User: Which part of the target's surface does this nanobody cover? The target is a class I SAM-dependent methyltransferase from Thermococcus.

Target sequence: MRKKFQEKHGFEPLDGHFLSVPIPTESADTVITTYAFHHVPDEEKEDAIKEMLRVLKPSGKIVIADVMFESEEEKMRIGEEDGLKEEIEDEYFVTVDKLRKICGKLGLECRFERVNRYVWIAELFTPDRKG

Starting nanobody: QVQLVESGGGLVQAGGSLRLSCAASRRVLDYLDVAWFRQAPGKEREFVAKIDGFDDSTTYGDSVKGRFTISRDKGKNTVYLQMDSLKPEDTAVYYCAARLIGLLGVSPERFAYWGQGTQVTVSS

A model of the two together, with the target as the first chain:
Amino acid sequence: MRKKFQEKHGFEPLDGHFLSVPIPTESADTVITTYAFHHVPDEEKEDAIKEMLRVLKPSGKIVIADVMFESEEEKMRIGEEDGLKEEIEDEYFVTVDKLRKICGKLGLECRFERVNRYVWIAELFTPDRKG
Amino acid sequence: QVQLVESGGGLVQAGGSLRLSCAASRRVLDYLDVAWFRQAPGKEREFVAKIDGFDDSTTYGDSVKGRFTISRDKGKNTVYLQMDSLKPEDTAVYYCAARLIGLLGVSPERFAYWGQGTQVTVSS
């Protein structure tokens, strides 16, 4: 189940509350969100990531598992190919290239794993690890 | 737009069984939330069962728990509803519905794609 993937005293932010999480600063080892990030409007996604970072301990990470697309171009192509264009356009599904831009802007490293045609896992973390 | 088609409806005696199938015009059902709804004459559509598109976890309406089983045949682009121990009150038109994963709620307006329905009649 989606909530069963919360690990090591992490938390999953409530839908629609990504901008003001009721968790103390630097208190979590991992922030995990599953199938919820697409509810955050595109213009608020960077601020939602900043709020998740506030909650993390210095060496923590953010894990986002959601329906994603590699780019807006791919999003449109898959929607047309699969006959799901209207539903895809009704939500704020994030693109991998947009997350990479946000990570670059915020000084984060990010890794991506594509689980299937629609589902991706993104890990976002500060580069304070040796590497 | 993806098109859904139900099959397997019919007339059955109380205590009997039927299996409904839902197929899609595109090969996407393996990745979607798929649900069955039913509508008896003069009533609103009622949620019956849902299978989650990510992990195949299932949810059932209270009136069918323990009697109905929703399942997905991976690779065949098909979702089934096995209906056992049927009762006359299960008589209805049964609809297959689908949506992208990660959406909440089981009310009919939460589903984007619908089949035309298949009649199930349970005689006493």

Reply: It covers an acidic, largely helical stretch from Glu80 to Ile88, and a greasier patch that includes Tyr35, Val67, Phe93, Tyr118 and Val119. The binder's Val2, Arg26, Val28 and Tyr113 meet the acidic stretch. Its Tyr31, Phe54 and Ile101 rest on the greasier patch, and Leu100 spans both. Numbering is sequential along each chain, with no antibody scheme.

None of these binders has been made or tested, so all structures and binding effects are predictions.

User: In the first round, what do F54R and L100V do to affinity for the target?

Reply: They reduce it, by prediction, so the starting sequence remains the working design. The binder's Phe54 lies against the target's Tyr35 and Val119, while its Leu100 nestles among Leu84, Glu87, Ile88, Phe93 and Tyr118. The variant has no reliable placement. A charge on a greasy surface or a shorter side chain at 100 could each be responsible.

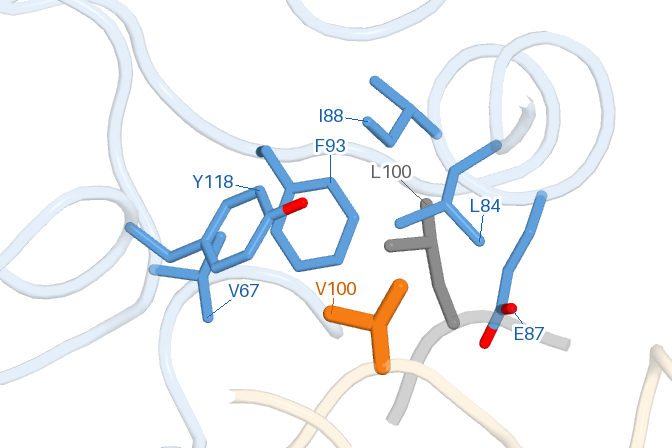
L100V near the target's Leu84, Ile88, Phe93 and Tyr118, with the old side chain gray, the new one orange and target residues blue. Dashes in these pictures mark polar contacts in a single prediction; the text goes by what most predictions agree on, which may be fewer bonds.

User: Could F54W with L104Q cost the binder some of its grip?

Reply: No, the predicted grip stays about as before, and neither change is kept. Trp54 retains the target's Tyr35 and Val119 and also reaches Phe5, Thr34 and Ala65, so there seems to be room for a larger ring, without evident reward. The binder's residue 104 only grazes the target's Asp15, as leucine or glutamine.

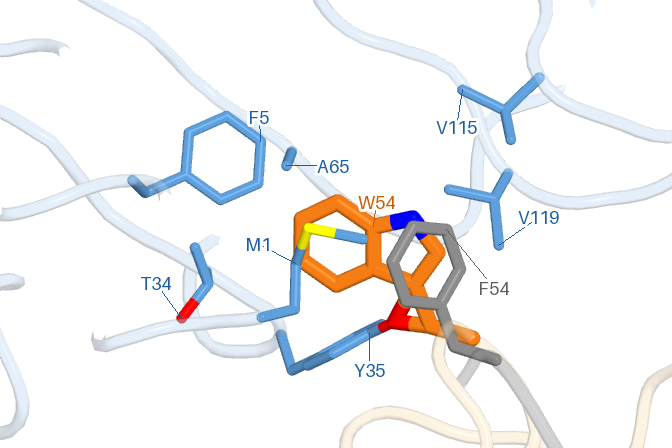
F54W beside the target's Phe5, Thr34, Tyr35, Ala65 and Val119.

User: What is the expected affinity change for the L103K variant?

Reply: An increase, and L103K enters the working design. In CDR3, Leu103 only brushes the target's His38, Glu87 and Glu91, whereas lysine forms salt bridges with both glutamates. A long, positive side chain probably suits this acidic spot better than a hydrocarbon.

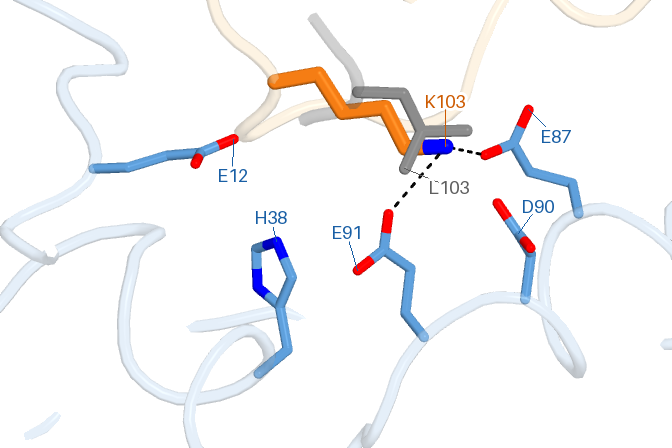
L103K near the target's His38, Glu87 and Glu91.

User: What does Y31H do to affinity?

Reply: It leaves predicted affinity about the same, so Tyr31 stays. This CDR1 tyrosine leans on the target's Asn116, Arg117 and Tyr118, and histidine keeps all but Arg117. Elsewhere, gains such as a hydrogen bond from the binder's Tyr113 to Glu87 accompany losses such as Leu100's contact with Ile88. A smaller ring appears adequate.

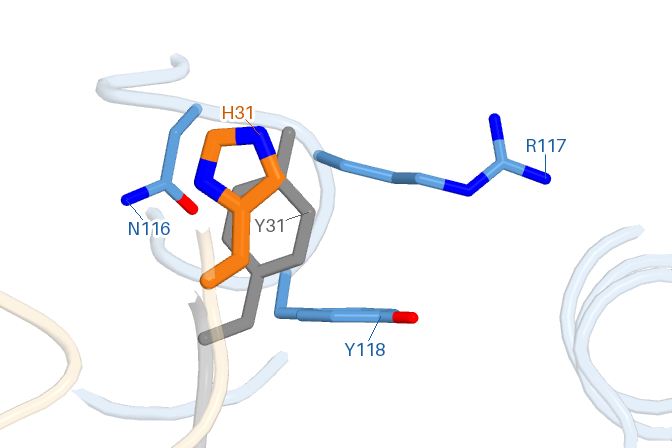
Y31H against the target's Asn116, Arg117 and Tyr118.

User: Could V28T with K103L weaken the binder's hold?

Reply: Yes, the predicted hold loosens greatly, and both are dropped. In the working design, Val28 touches the target's Asp82 and Leu84, and Lys103 pairs with Glu87 and Glu91. The variant cannot be placed with confidence. Since the starting design docks with Leu103, the lost salt bridges seem only part of the story, and threonine's hydroxyl may sit poorly beside Leu84.

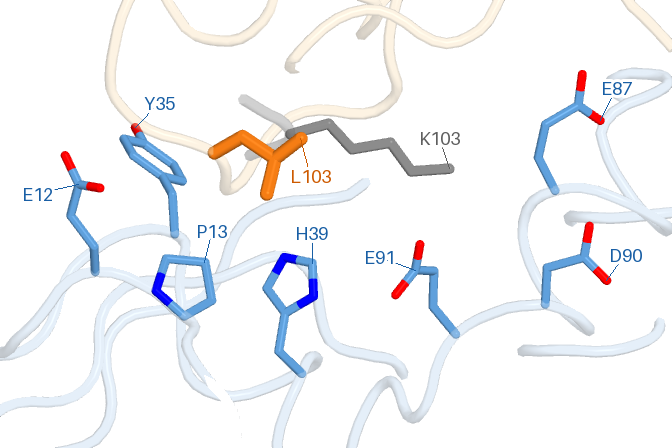
K103L near the target's Glu87, Asp90 and Glu91.

User: What affinity change is expected for V106Y?

Reply: None to speak of, and Val106 stays. Neither valine nor tyrosine makes lasting contact with the target from this CDR3 position, so the ring presumably has nothing to offer.

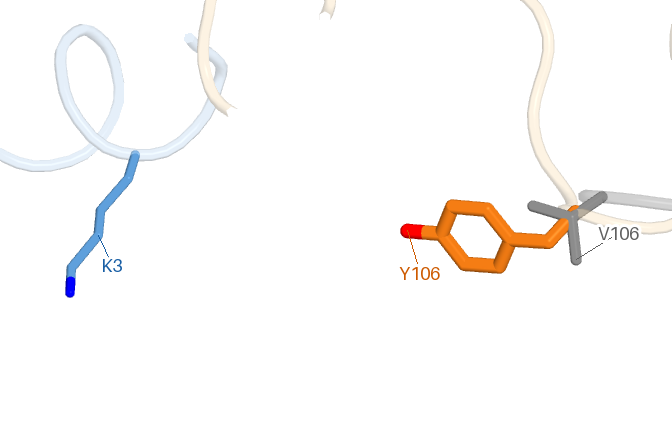
V106Y with the target's Lys3.

User: How do Y31F and F54M together affect affinity?

Reply: They leave it roughly unchanged in the prediction, and neither is adopted. Phe31 meets the target's Asn116, Arg117 and Tyr118 as tyrosine does, and Met54 takes over the contacts with Tyr35 and Val119. This suggests that the hydroxyl at 31 is dispensable and that a flexible nonpolar chain can serve at 54.

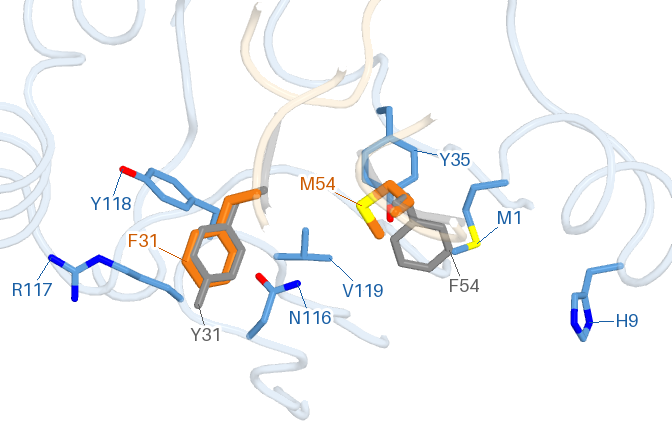
Y31F and F54M with the target's Tyr35, Asn116, Arg117, Tyr118 and Val119.

User: Could L100A with K103L cost the binder some grip?

Reply: Yes, the modelled grip is far looser, so the working design stands. Leu100 sits against the target's Glu87, Ile88, Phe93 and Tyr118, and Lys103 supplies the salt bridges to Glu87 and Glu91. With both replaced, no dependable binding position emerges. This variant differs from the starting design only by Ala100, which suggests that leucine's bulk helps seat the binder.

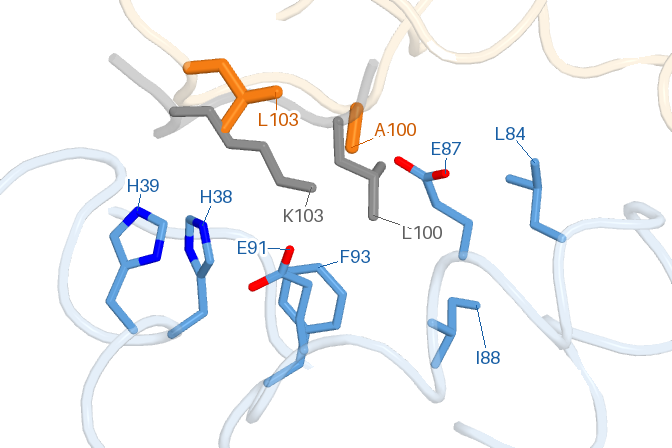
L100A and K103L among the target's Leu84, Glu87, Ile88, Glu91 and Phe93.

User: What is the expected affinity change for G102D?

Reply: A large increase, and G102D joins L103K in the working design. Gly102 scarcely reaches the target's Tyr35, His38 and His39. Aspartate presses against both histidines and hydrogen-bonds to His39, a natural partner for a carboxylate.

The binder also shifts. Among other adjustments, its Phe54 gains Val115, its Leu100 trades Ile88 for Val67 and Leu84, and its Ile101 leaves Val67. The benefit may come from this reseating as well as the new bond.

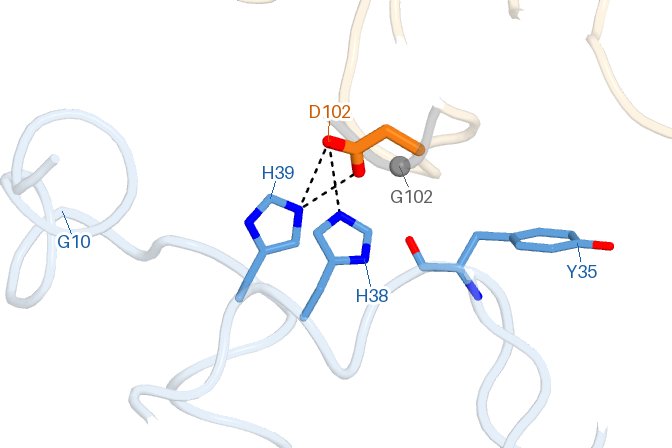
G102D beside the target's Tyr35, His38 and His39.

User: What does D102Y do to affinity?

Reply: It lowers predicted affinity, so Asp102 stays. Tyrosine keeps the target's His38, reaches Glu91 and Phe93, and hydrogen-bonds to Glu87, but gives up His39. The binder's Lys103 also loses a backbone hydrogen bond with Tyr35, and its Leu104 leaves His39. The bulky ring seems to disturb the loop more than its new contacts repay.

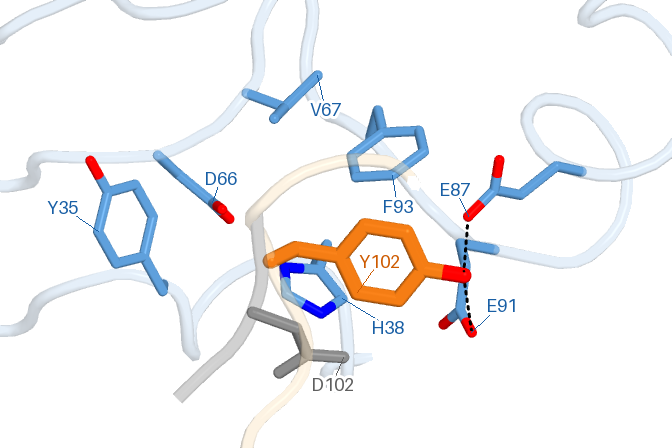
D102Y among the target's His38, Glu87, Glu91 and Phe93.

User: Could I101P with L104R loosen the grip?

Reply: No, the predicted grip tightens, and both enter the working design. Ile101 touches the target's Tyr35, while proline touches Val67 too and may stiffen the loop. Leu104 simply rests on His39, whereas arginine adds a hydrogen bond to it and a salt bridge with Glu91. The binder's Tyr113 also gains a hydrogen bond to Glu87. Either change could contribute, and this round cannot divide the credit.

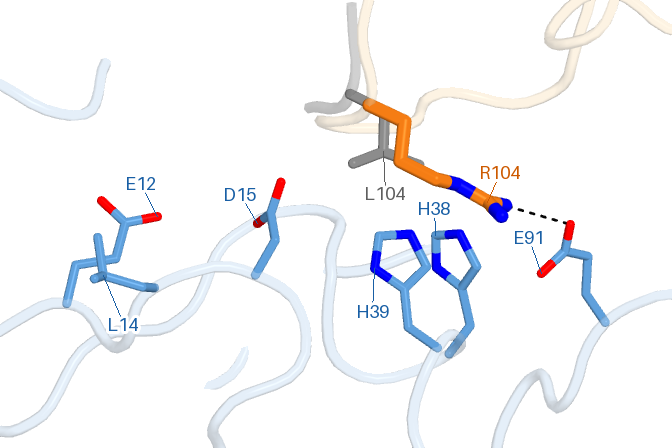
L104R near the target's His38, His39 and Glu91.

User: What affinity change is expected for D102I?

Reply: A decrease, so aspartate is retained. In the current working design, Asp102 hydrogen-bonds to the target's His38 and His39. Isoleucine touches His38 but cannot form those bonds, and the binder's Pro101 loses Tyr35. With glycine and tyrosine also faring worse, the histidines appear to favor a compact hydrogen-bond acceptor.

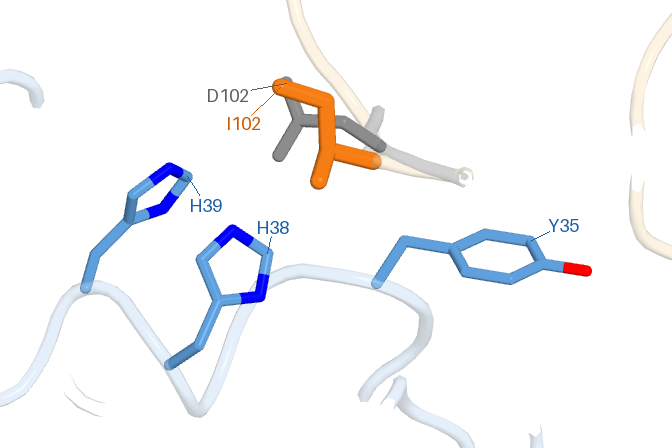
D102I beside the target's Tyr35, His38 and His39.

User: What does P101N do to affinity?

Reply: It makes little predicted difference, and Pro101 stays. Asparagine keeps the target's Tyr35 and lets go of Val67, while the binder's Gln1 picks up Glu86. Proline's ring therefore looks inessential, which hints that Arg104 supplies much of the earlier gain.

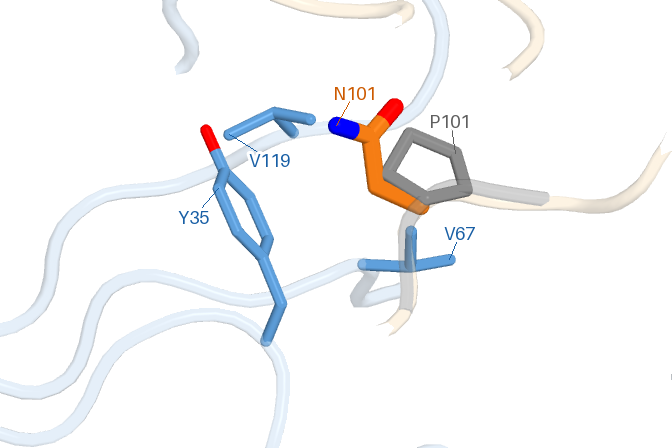
P101N near the target's Tyr35 and Val67.

User: Could R99K with K103L cost the binder some of its hold?

Reply: Yes, the computed hold weakens, and neither is kept. The binder's residue 99 only skims Glu87, as arginine or lysine. Lys103 by now has different partners: it forms a salt bridge with the target's Glu12, hydrogen-bonds to Thr34, and lies against Asp15 and Tyr35. Leucine keeps the backbone hydrogen bond with Tyr35 and touches Tyr35 and Ala36, but loses the polar side-chain links. That is the likelier cause, though R99K may contribute.

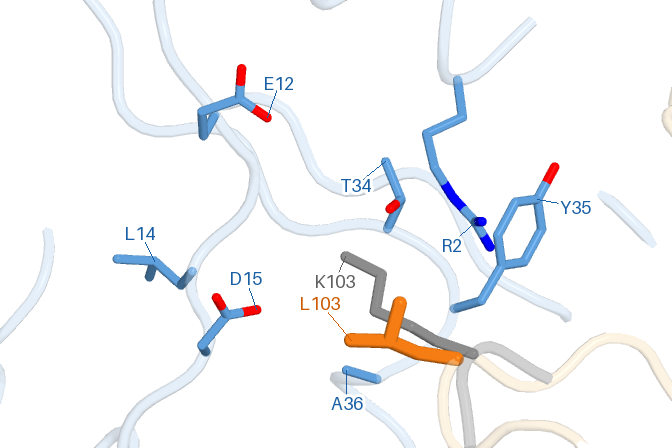
K103L among the target's Glu12, Asp15, Thr34, Tyr35 and Ala36.

User: What is the expected affinity change for Y31I?

Reply: A decrease, so Tyr31 remains. Isoleucine keeps the target's Asn116 and Tyr118 but loses Arg117. Histidine loses the same contact without penalty in an earlier design, so the contacts alone do not explain this. A flat ring may fit here better than a branched chain.

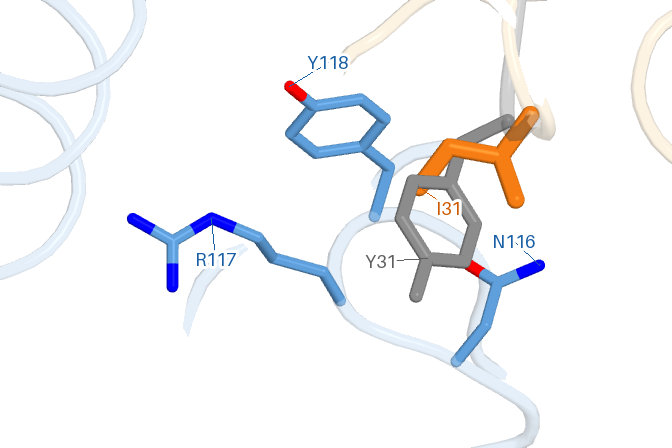
Y31I against the target's Asn116, Arg117 and Tyr118.

User: Which design comes out best overall?

Reply: The one carrying I101P, G102D, L103K and L104R, all in CDR3. It is predicted to bind far better than the starting nanobody, with a confidently modelled interface.

Final sequence: QVQLVESGGGLVQAGGSLRLSCAASRRVLDYLDVAWFRQAPGKEREFVAKIDGFDDSTTYGDSVKGRFTISRDKGKNTVYLQMDSLKPEDTAVYYCAARLPDKRGVSPERFAYWGQGTQVTVSS

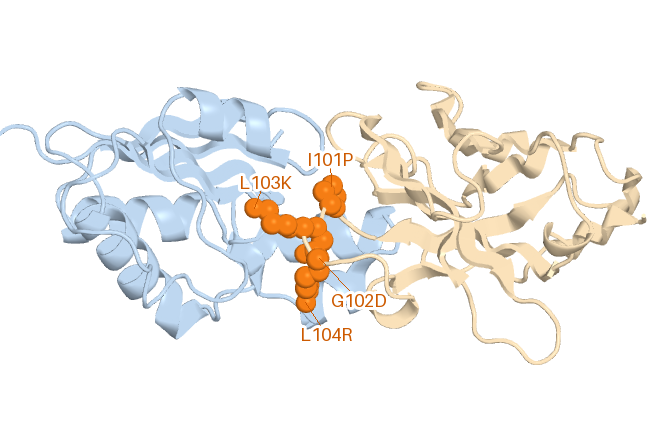
The final complex, with the target pale blue, the binder pale orange and side chains that differ from the start as orange spheres.

User: What does this target want from a binder?

Reply: The predictions favor a nonpolar anchor beside a run of well-matched charges. The binder's Leu100 is the apparent anchor, set among the target's Val67, Leu84, Phe93 and Tyr118. Position 102 favors aspartate for His38 and His39, and 103 favors lysine for the nearby acidic residues, Glu12 in the final model. Arginine at 104 appears to suit His39 and Glu91.

Around that core, the predictions favor a ring at the binder's position 31, a sizeable nonpolar side chain at 54 and valine at 28. Its Val2, Arg26 and Tyr113 also hold the acidic stretch, though no round changes them. Positions 101 and 106 look more tolerant.

They argue against tyrosine or isoleucine at 102, leucine at 103 and isoleucine at 31. Shrinking Leu100, or placing threonine at 28 or arginine at 54, also looks risky, although each appears only alongside another change.